# Editing a nanobody against a four helix bundle protein

The target is a four helix bundle protein from Bacteroidota, or possibly one domain of it: MLNLSHKKLIAWQRAIEFLPVLYQLAEKLPNEERYNLVSQMKRAGLSVSNNLAEGSSRKSKLEKNRFFEIACSSLVEIDNCIEASLILKFLSKNDINNAETKLEEMFKLISGLIASNNK

The starting nanobody, numbered sequentially along its chain: QVQLVESGGGVVQPGRSLRLSCAASGSVSNIILMGWYRQAPGKQRELVASIFSIDGYTNYADSVKGRFTISRDNSKNTMYLQMNSLKPEDTAVYYCYALEEEDDDEGEMEVHLYWGQGTQVTVSS

Predicted starting complex, target first:
């Protein structure tokens, strides 16, 4: 594993720490969703950290924000998967409280990164 | 495969200390993050502390900052949680976890999450 500067980014660390939360939540979905909602949730979770890493390696603020915006979009995708899981009654409100708190925190952190680059 | 074995839980009085251990075995070379979650009766599972393999970056829940210290002995593939100034609110089952990273056939990040079976910590007078 490389020791790159993106690993010191708080938003990246929160995205990695979120993966255990997301994977535990995905395990509660029915087996029929393994290649549907489960796959989509896990892929979107990895996309947050991947795009934070990619953006942090870019030199220009415009390029950085392009990737940081993809990371934000991946958070919205996770939120939509959770909403779909609630509507379909695969999850209950008790199941999602920890994930909701973490998603909100990450969204604020990444939005702050984007805003600081627009300054 | 990674196996995680916790030890060090028990019953203690408020203000005392405990040290939890989590020994990792199996294919441990690609673990990128280890840490502890806890779950009190009737409560949501919450992160307690985590430590990154590469830089040793640590993170702590606000409720344990300044009291708990996470550390790792790479020669033994063992993670520790030193819990000082224990409070009744720290009573919970403590779960060790590890996140293993590997690249798939296309070079994309793939992760595997492992859990220990949990160890009970009870703080009561």

Every structure and effect described here is a computed prediction, and none rests on a binding measurement.

1. Do the binder edits I54→F, L99→I and L113→Y leave binding intact? No, they are predicted to impair it severely. In the starting design, I54 in CDR2 rests against target M1 and N3, while L99 and L113 in CDR3 meet target L19 and P20. The mutant has no reliable placement on the target, so its contacts are unknown. Two larger rings and a shifted branch may fit poorly, but no one edit can be blamed.

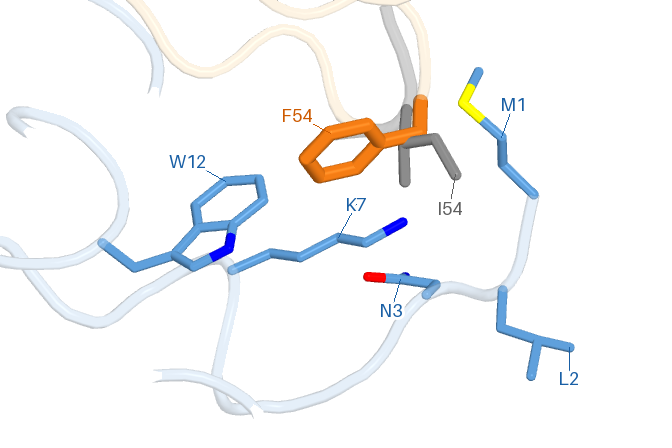
I54→F laid onto the earlier pose near target M1, N3 and K7, with the old side chain gray, the new one orange and target residues blue. In every panel, a dashed line is a polar contact in that particular model; a bond that most other predictions lack is treated as absent in the text.

2. How does V111→H compare with the working design, still the starting sequence? It falls behind in predicted binding. V111 in CDR3 lies against target Y23 and L46, a greasy patch suited to valine. Histidine is bigger and more polar, which plausibly explains why no dependable complex emerges.

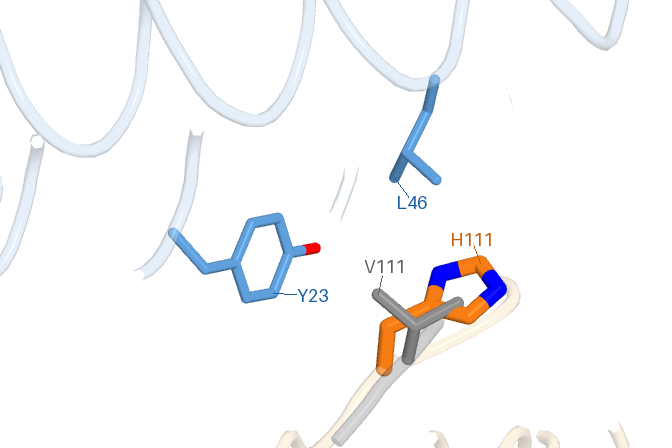
V111→H beside target Y23 and L46.

3. Does a mutant with I31→T, I32→T and Y57→R lose affinity? Yes, the predicted loss is large. In CDR1, I31 grazes target M1 and I32 sits firmly against it, while Y57 in CDR2 leans on target K8. Threonine offers methionine less hydrophobic surface, but with three edits and no trustworthy pose, the cause stays open.

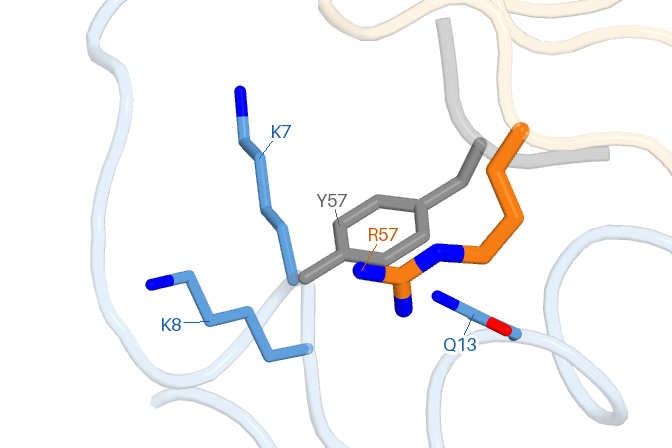
Y57→R with target K7, K8 and Q13.

4. What happens to binding with L113→D? It is predicted to drop sharply. The binder's leucine covers the nonpolar ring of target P20, and the mutant finds no convincing position. Aspartate is shorter and charged, so it probably gives up that cover and is costly to bury.

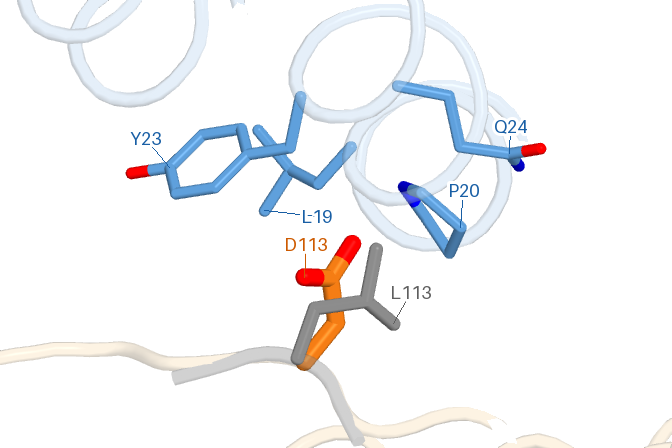
L113→D laid onto the earlier pose, with target L19, P20, Y23 and Q24.

5. Do I32→V, L33→H and I54→L compromise binding? Yes, heavily, according to the prediction. Binder I32 and I54 both contact target M1, I54 also reaches N3, and L33 in CDR1 nestles against target I16 and E17. Histidine is the biggest chemical departure here, though the mutant's uncertain placement leaves the three effects inseparable.

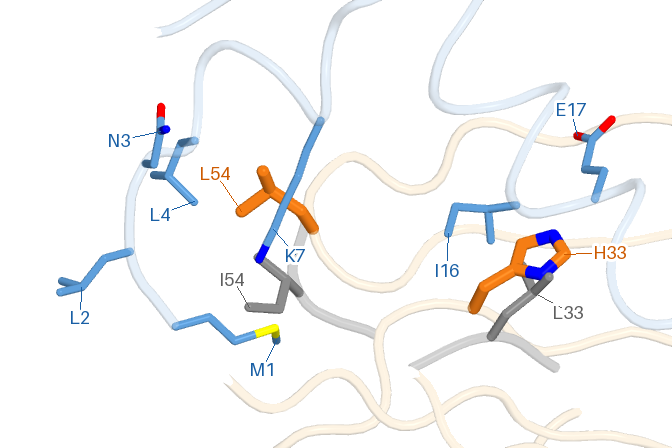
I54→L and L33→H among target residues including M1, N3, I16 and E17.

6. Does binding survive F52→Y, Y57→N and L99→V? No, it is predicted to suffer badly. F52 in CDR2 fits against target W12, Q13 and I16, while binder Y57 meets target K8 and binder L99 meets target L19. The edits add a hydroxyl to a well-surrounded ring and shorten two side chains. Any of these might explain the lack of a credible complex.

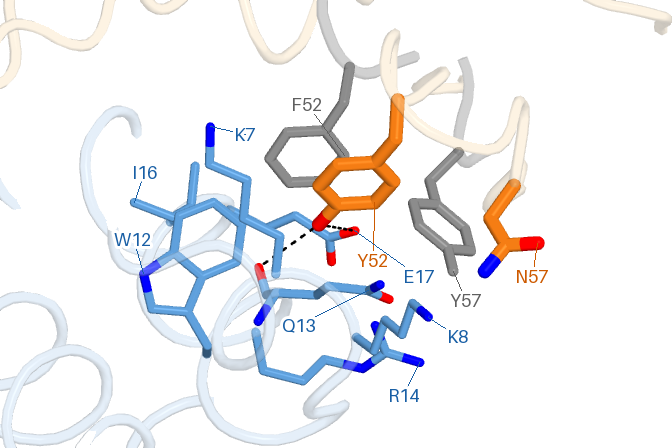
F52→Y and Y57→N with target residues including K8, W12, Q13 and I16.

7. Where does L33→S stand against the working design? Far behind in predicted binding. This edit isolates the binder leucine that lies on target I16 and E17, and without it the model cannot settle on a pose. Serine is probably too small and polar to replace its hydrophobic contact.

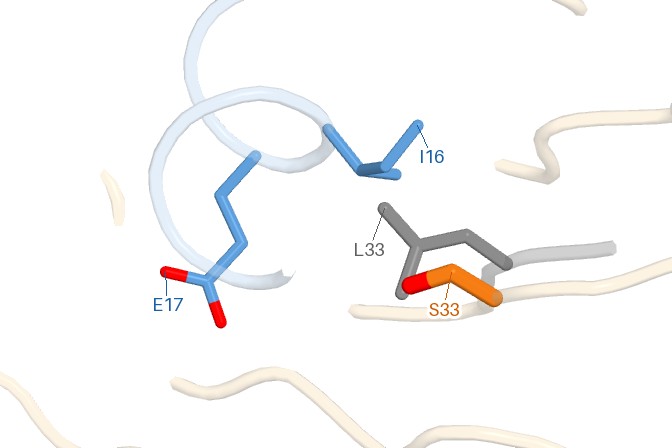
L33→S next to target I16 and E17.

8. Is affinity lost with D55→S, L99→W and V111→Y? Yes, a great deal is expected to go. D55 in CDR2 hydrogen bonds to target N3, and binder L99 and V111 occupy the surface formed by target L19, Y23 and L46. No reliable arrangement is found for the mutant. Two bulky rings could crowd that surface, and serine could miss the hydrogen bond.

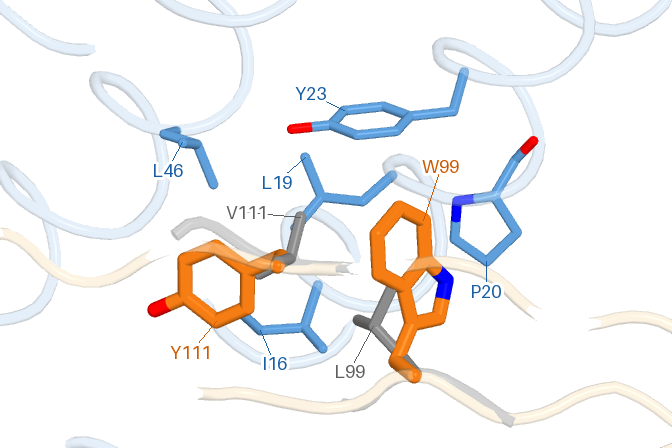
V111→Y and L99→W laid onto the earlier pose, with target I16, L19, P20, Y23 and L46.

9. Suppose the edit is L33→Y: what happens to binding? It decreases steeply in the prediction. Tyrosine offers target I16 and E17 plenty of surface, yet it yields no dependable pose. Since both a smaller and a larger side chain fare poorly, this binder position seems to need leucine's size and shape as well as its greasiness.

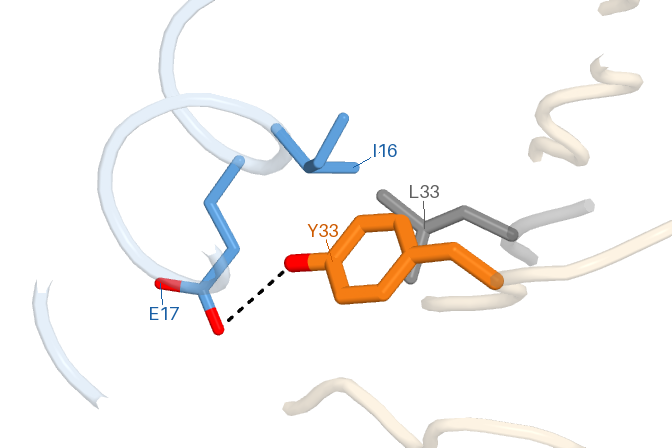
L33→Y next to target I16 and E17.

10. Is binding compromised by S50→D, S53→D and L99→I? Yes, the modelled damage is severe. In CDR2, S50 hydrogen bonds to target E17 and S53 brushes target M1, while L99 in CDR3 contacts target L19. An aspartate beside E17 could be repelled, but the mutant cannot be placed with confidence. L99→I also appears in mutant 1, again with other edits, so its share is unknown.

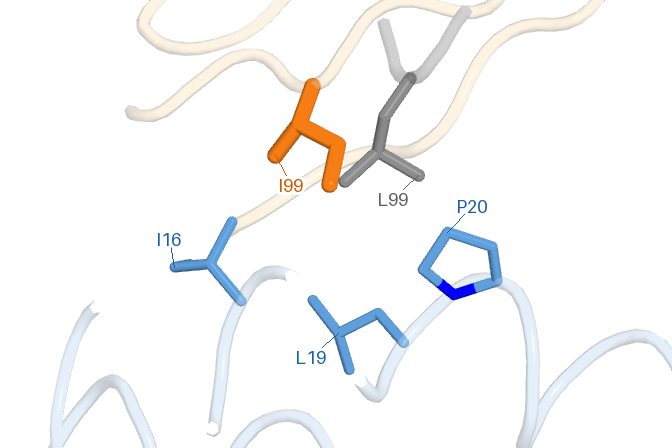
L99→I with target I16, L19 and P20.

11. Does N59→Y leave binding intact? No, it is predicted to weaken it. N59 in CDR2 both touches target E17 and hydrogen bonds to it. The mutant has no clear pose, perhaps because tyrosine holds its hydroxyl too far out to replace the compact amide.

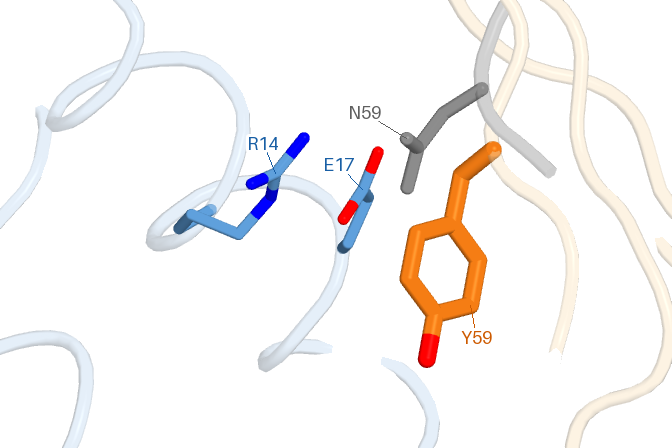
N59→Y near target R14 and E17.

12. How does a mutant with L33→R, I54→W and E108→D stack up? Its predicted binding trails the working design by a wide margin. Binder L33 meets target I16 and E17, binder I54 meets target M1 and N3, and E108 in CDR3 just reaches target N50. Arginine could in principle pair with E17, but no convincing complex appears. Losing L33 is a reasonable suspect, given mutants 7 and 9.

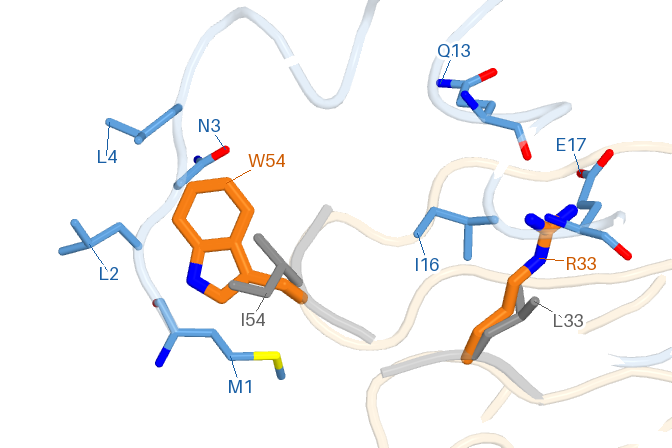
L33→R and I54→W laid onto the earlier pose, with target residues including M1, N3, I16 and E17.

13. Does S50→I cost affinity? Yes, the predicted cost is large. Isoleucine cannot make the binder serine's hydrogen bond to target E17, and the mutant's position is unresolved. The likely trouble is a branched, nonpolar group pressed beside a carboxylate that needs water or a polar partner.

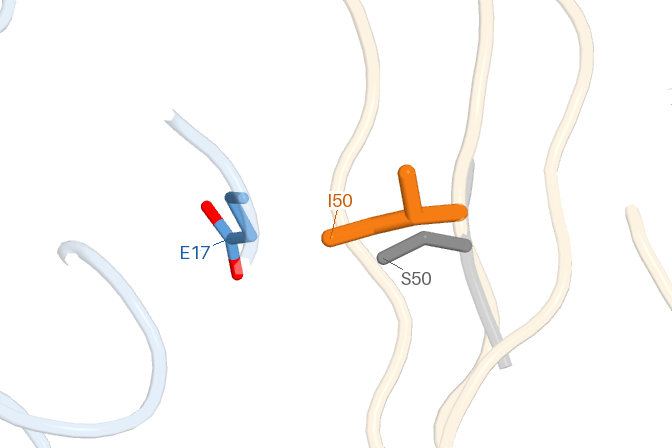
S50→I beside target E17.

14. What does E110→D do to binding? Predicted binding increases. E110 in CDR3 has no lasting target contact, and the shorter aspartate only skims target Y23 and L46. The clearer change is next door, where binder M109 now rests on target I16 and hydrogen bonds through its backbone to target N50. Binder S50 loses its hydrogen bond to target E17. The gain may come from the loop settling differently, and E110→D enters the working design.

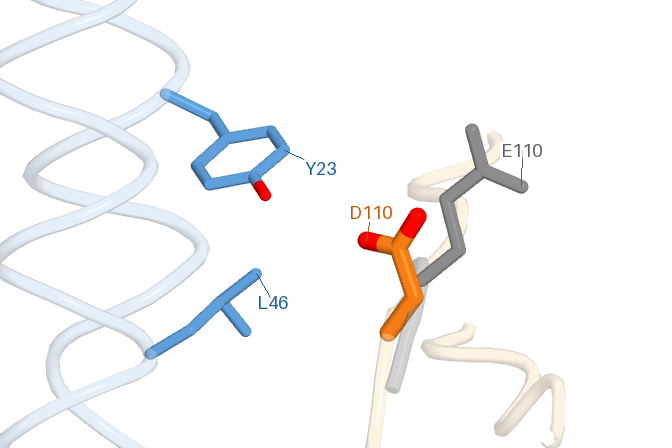
E110→D near target Y23 and L46.

15. Does adding S50→Q compromise binding? No, predicted binding stays about level. Binder S50 now makes only slight contact with target E17. The longer glutamine lies against E17, but binder L33 loses its contact with that residue, so the two changes may cancel. A polar side chain seems tolerable here, and the working design keeps serine.

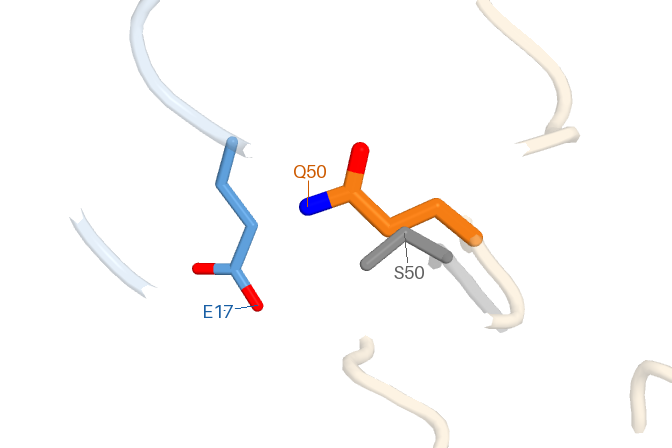
S50→Q beside target E17.

16. Does Y57→R on its own leave binding intact? Yes, and it is predicted to improve it. In the working design, binder Y57 now leans on target Q13 and hydrogen bonds to target R14. Arginine keeps the Q13 contact and adds a hydrogen bond there, though it brings its positive charge close to R14. Binder D55 also gains a hydrogen bond to Q13, and binder E101 forms a salt bridge with target K7. These gains apparently outweigh the repulsion, and the edit is kept. Its appearance in mutant 3, with two other edits and without D110, was a poor guide to its effect here.

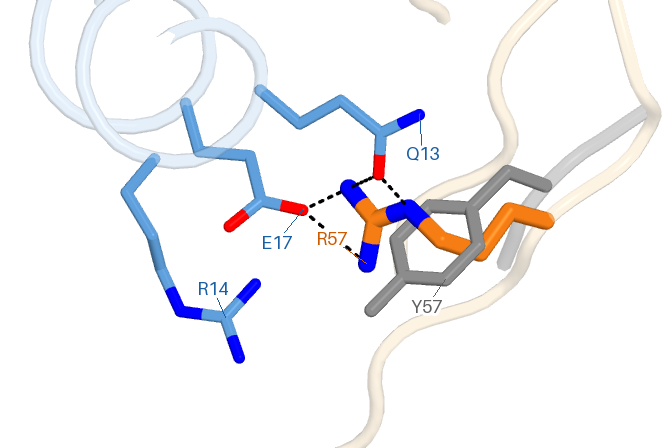
Y57→R with target Q13, R14 and E17.

17. How does a mutant with I54→S, E100→Q and D103→R compare with the working design? It comes out ahead in predicted binding. Binder I54 contacts target N3 and K7 at this stage, and serine keeps only K7. In CDR3, position 100 has no stable target contact before or after, while R103 lightly touches target N50, where aspartate had no steady partner. The salt bridge from binder E101 to target K7 disappears. These contacts do not explain the gain, and all three edits are carried forward as a group.

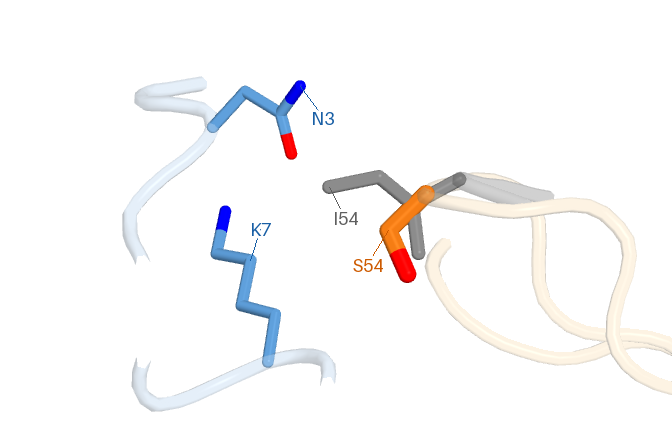
I54→S with target N3 and K7.

The best design carries I54→S, Y57→R, E100→Q, D103→R and E110→D. Its predicted binding is far better than that of the start, with moderate confidence in the modelled interface.

Its sequence is: QVQLVESGGGVVQPGRSLRLSCAASGSVSNIILMGWYRQAPGKQRELVASIFSSDGRTNYADSVKGRFTISRDNSKNTMYLQMNSLKPEDTAVYYCYALQEERDDEGEMDVHLYWGQGTQVTVSS

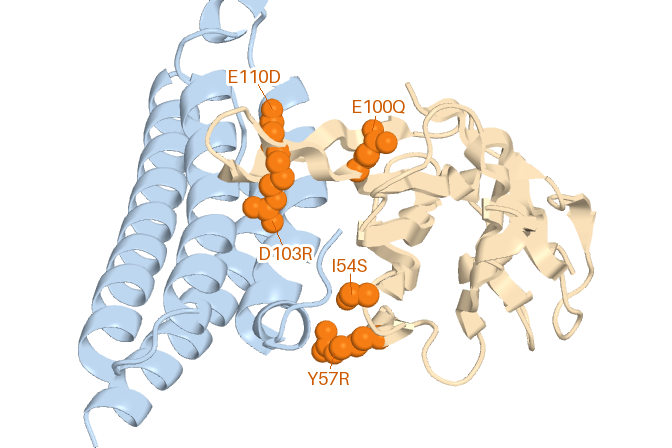
The whole final complex, with the target pale blue, the binder pale orange and side chains that differ from the start as orange spheres.

The predictions favor a binder that covers the target's helical surface at I16, L19, P20, Y23 and L46 with well-fitted hydrophobic side chains. Binder L33 on target I16 and E17, V111 on L19, Y23 and L46, and L113 on P20 and Y23 have the most direct support, since single edits at each lower predicted binding. Binder I32, F52 and L99 add nonpolar contacts but are changed only in combinations. Binder Y37 and Y97 on target P20, W115 on Q24 and the hydrogen bond from Q44 to the N94 backbone are untested.

Around that core, the predictions favor polar partners: binder R57 and D55 for target Q13, serine or glutamine at binder position 50, and asparagine over tyrosine at 59. They also favor D110, with which binder M109 reaches target I16 and N50. They weigh against shrinking or enlarging L33, putting histidine at 111 or a negative charge at 113, and placing a branched hydrophobic side chain at 50, beside target E17.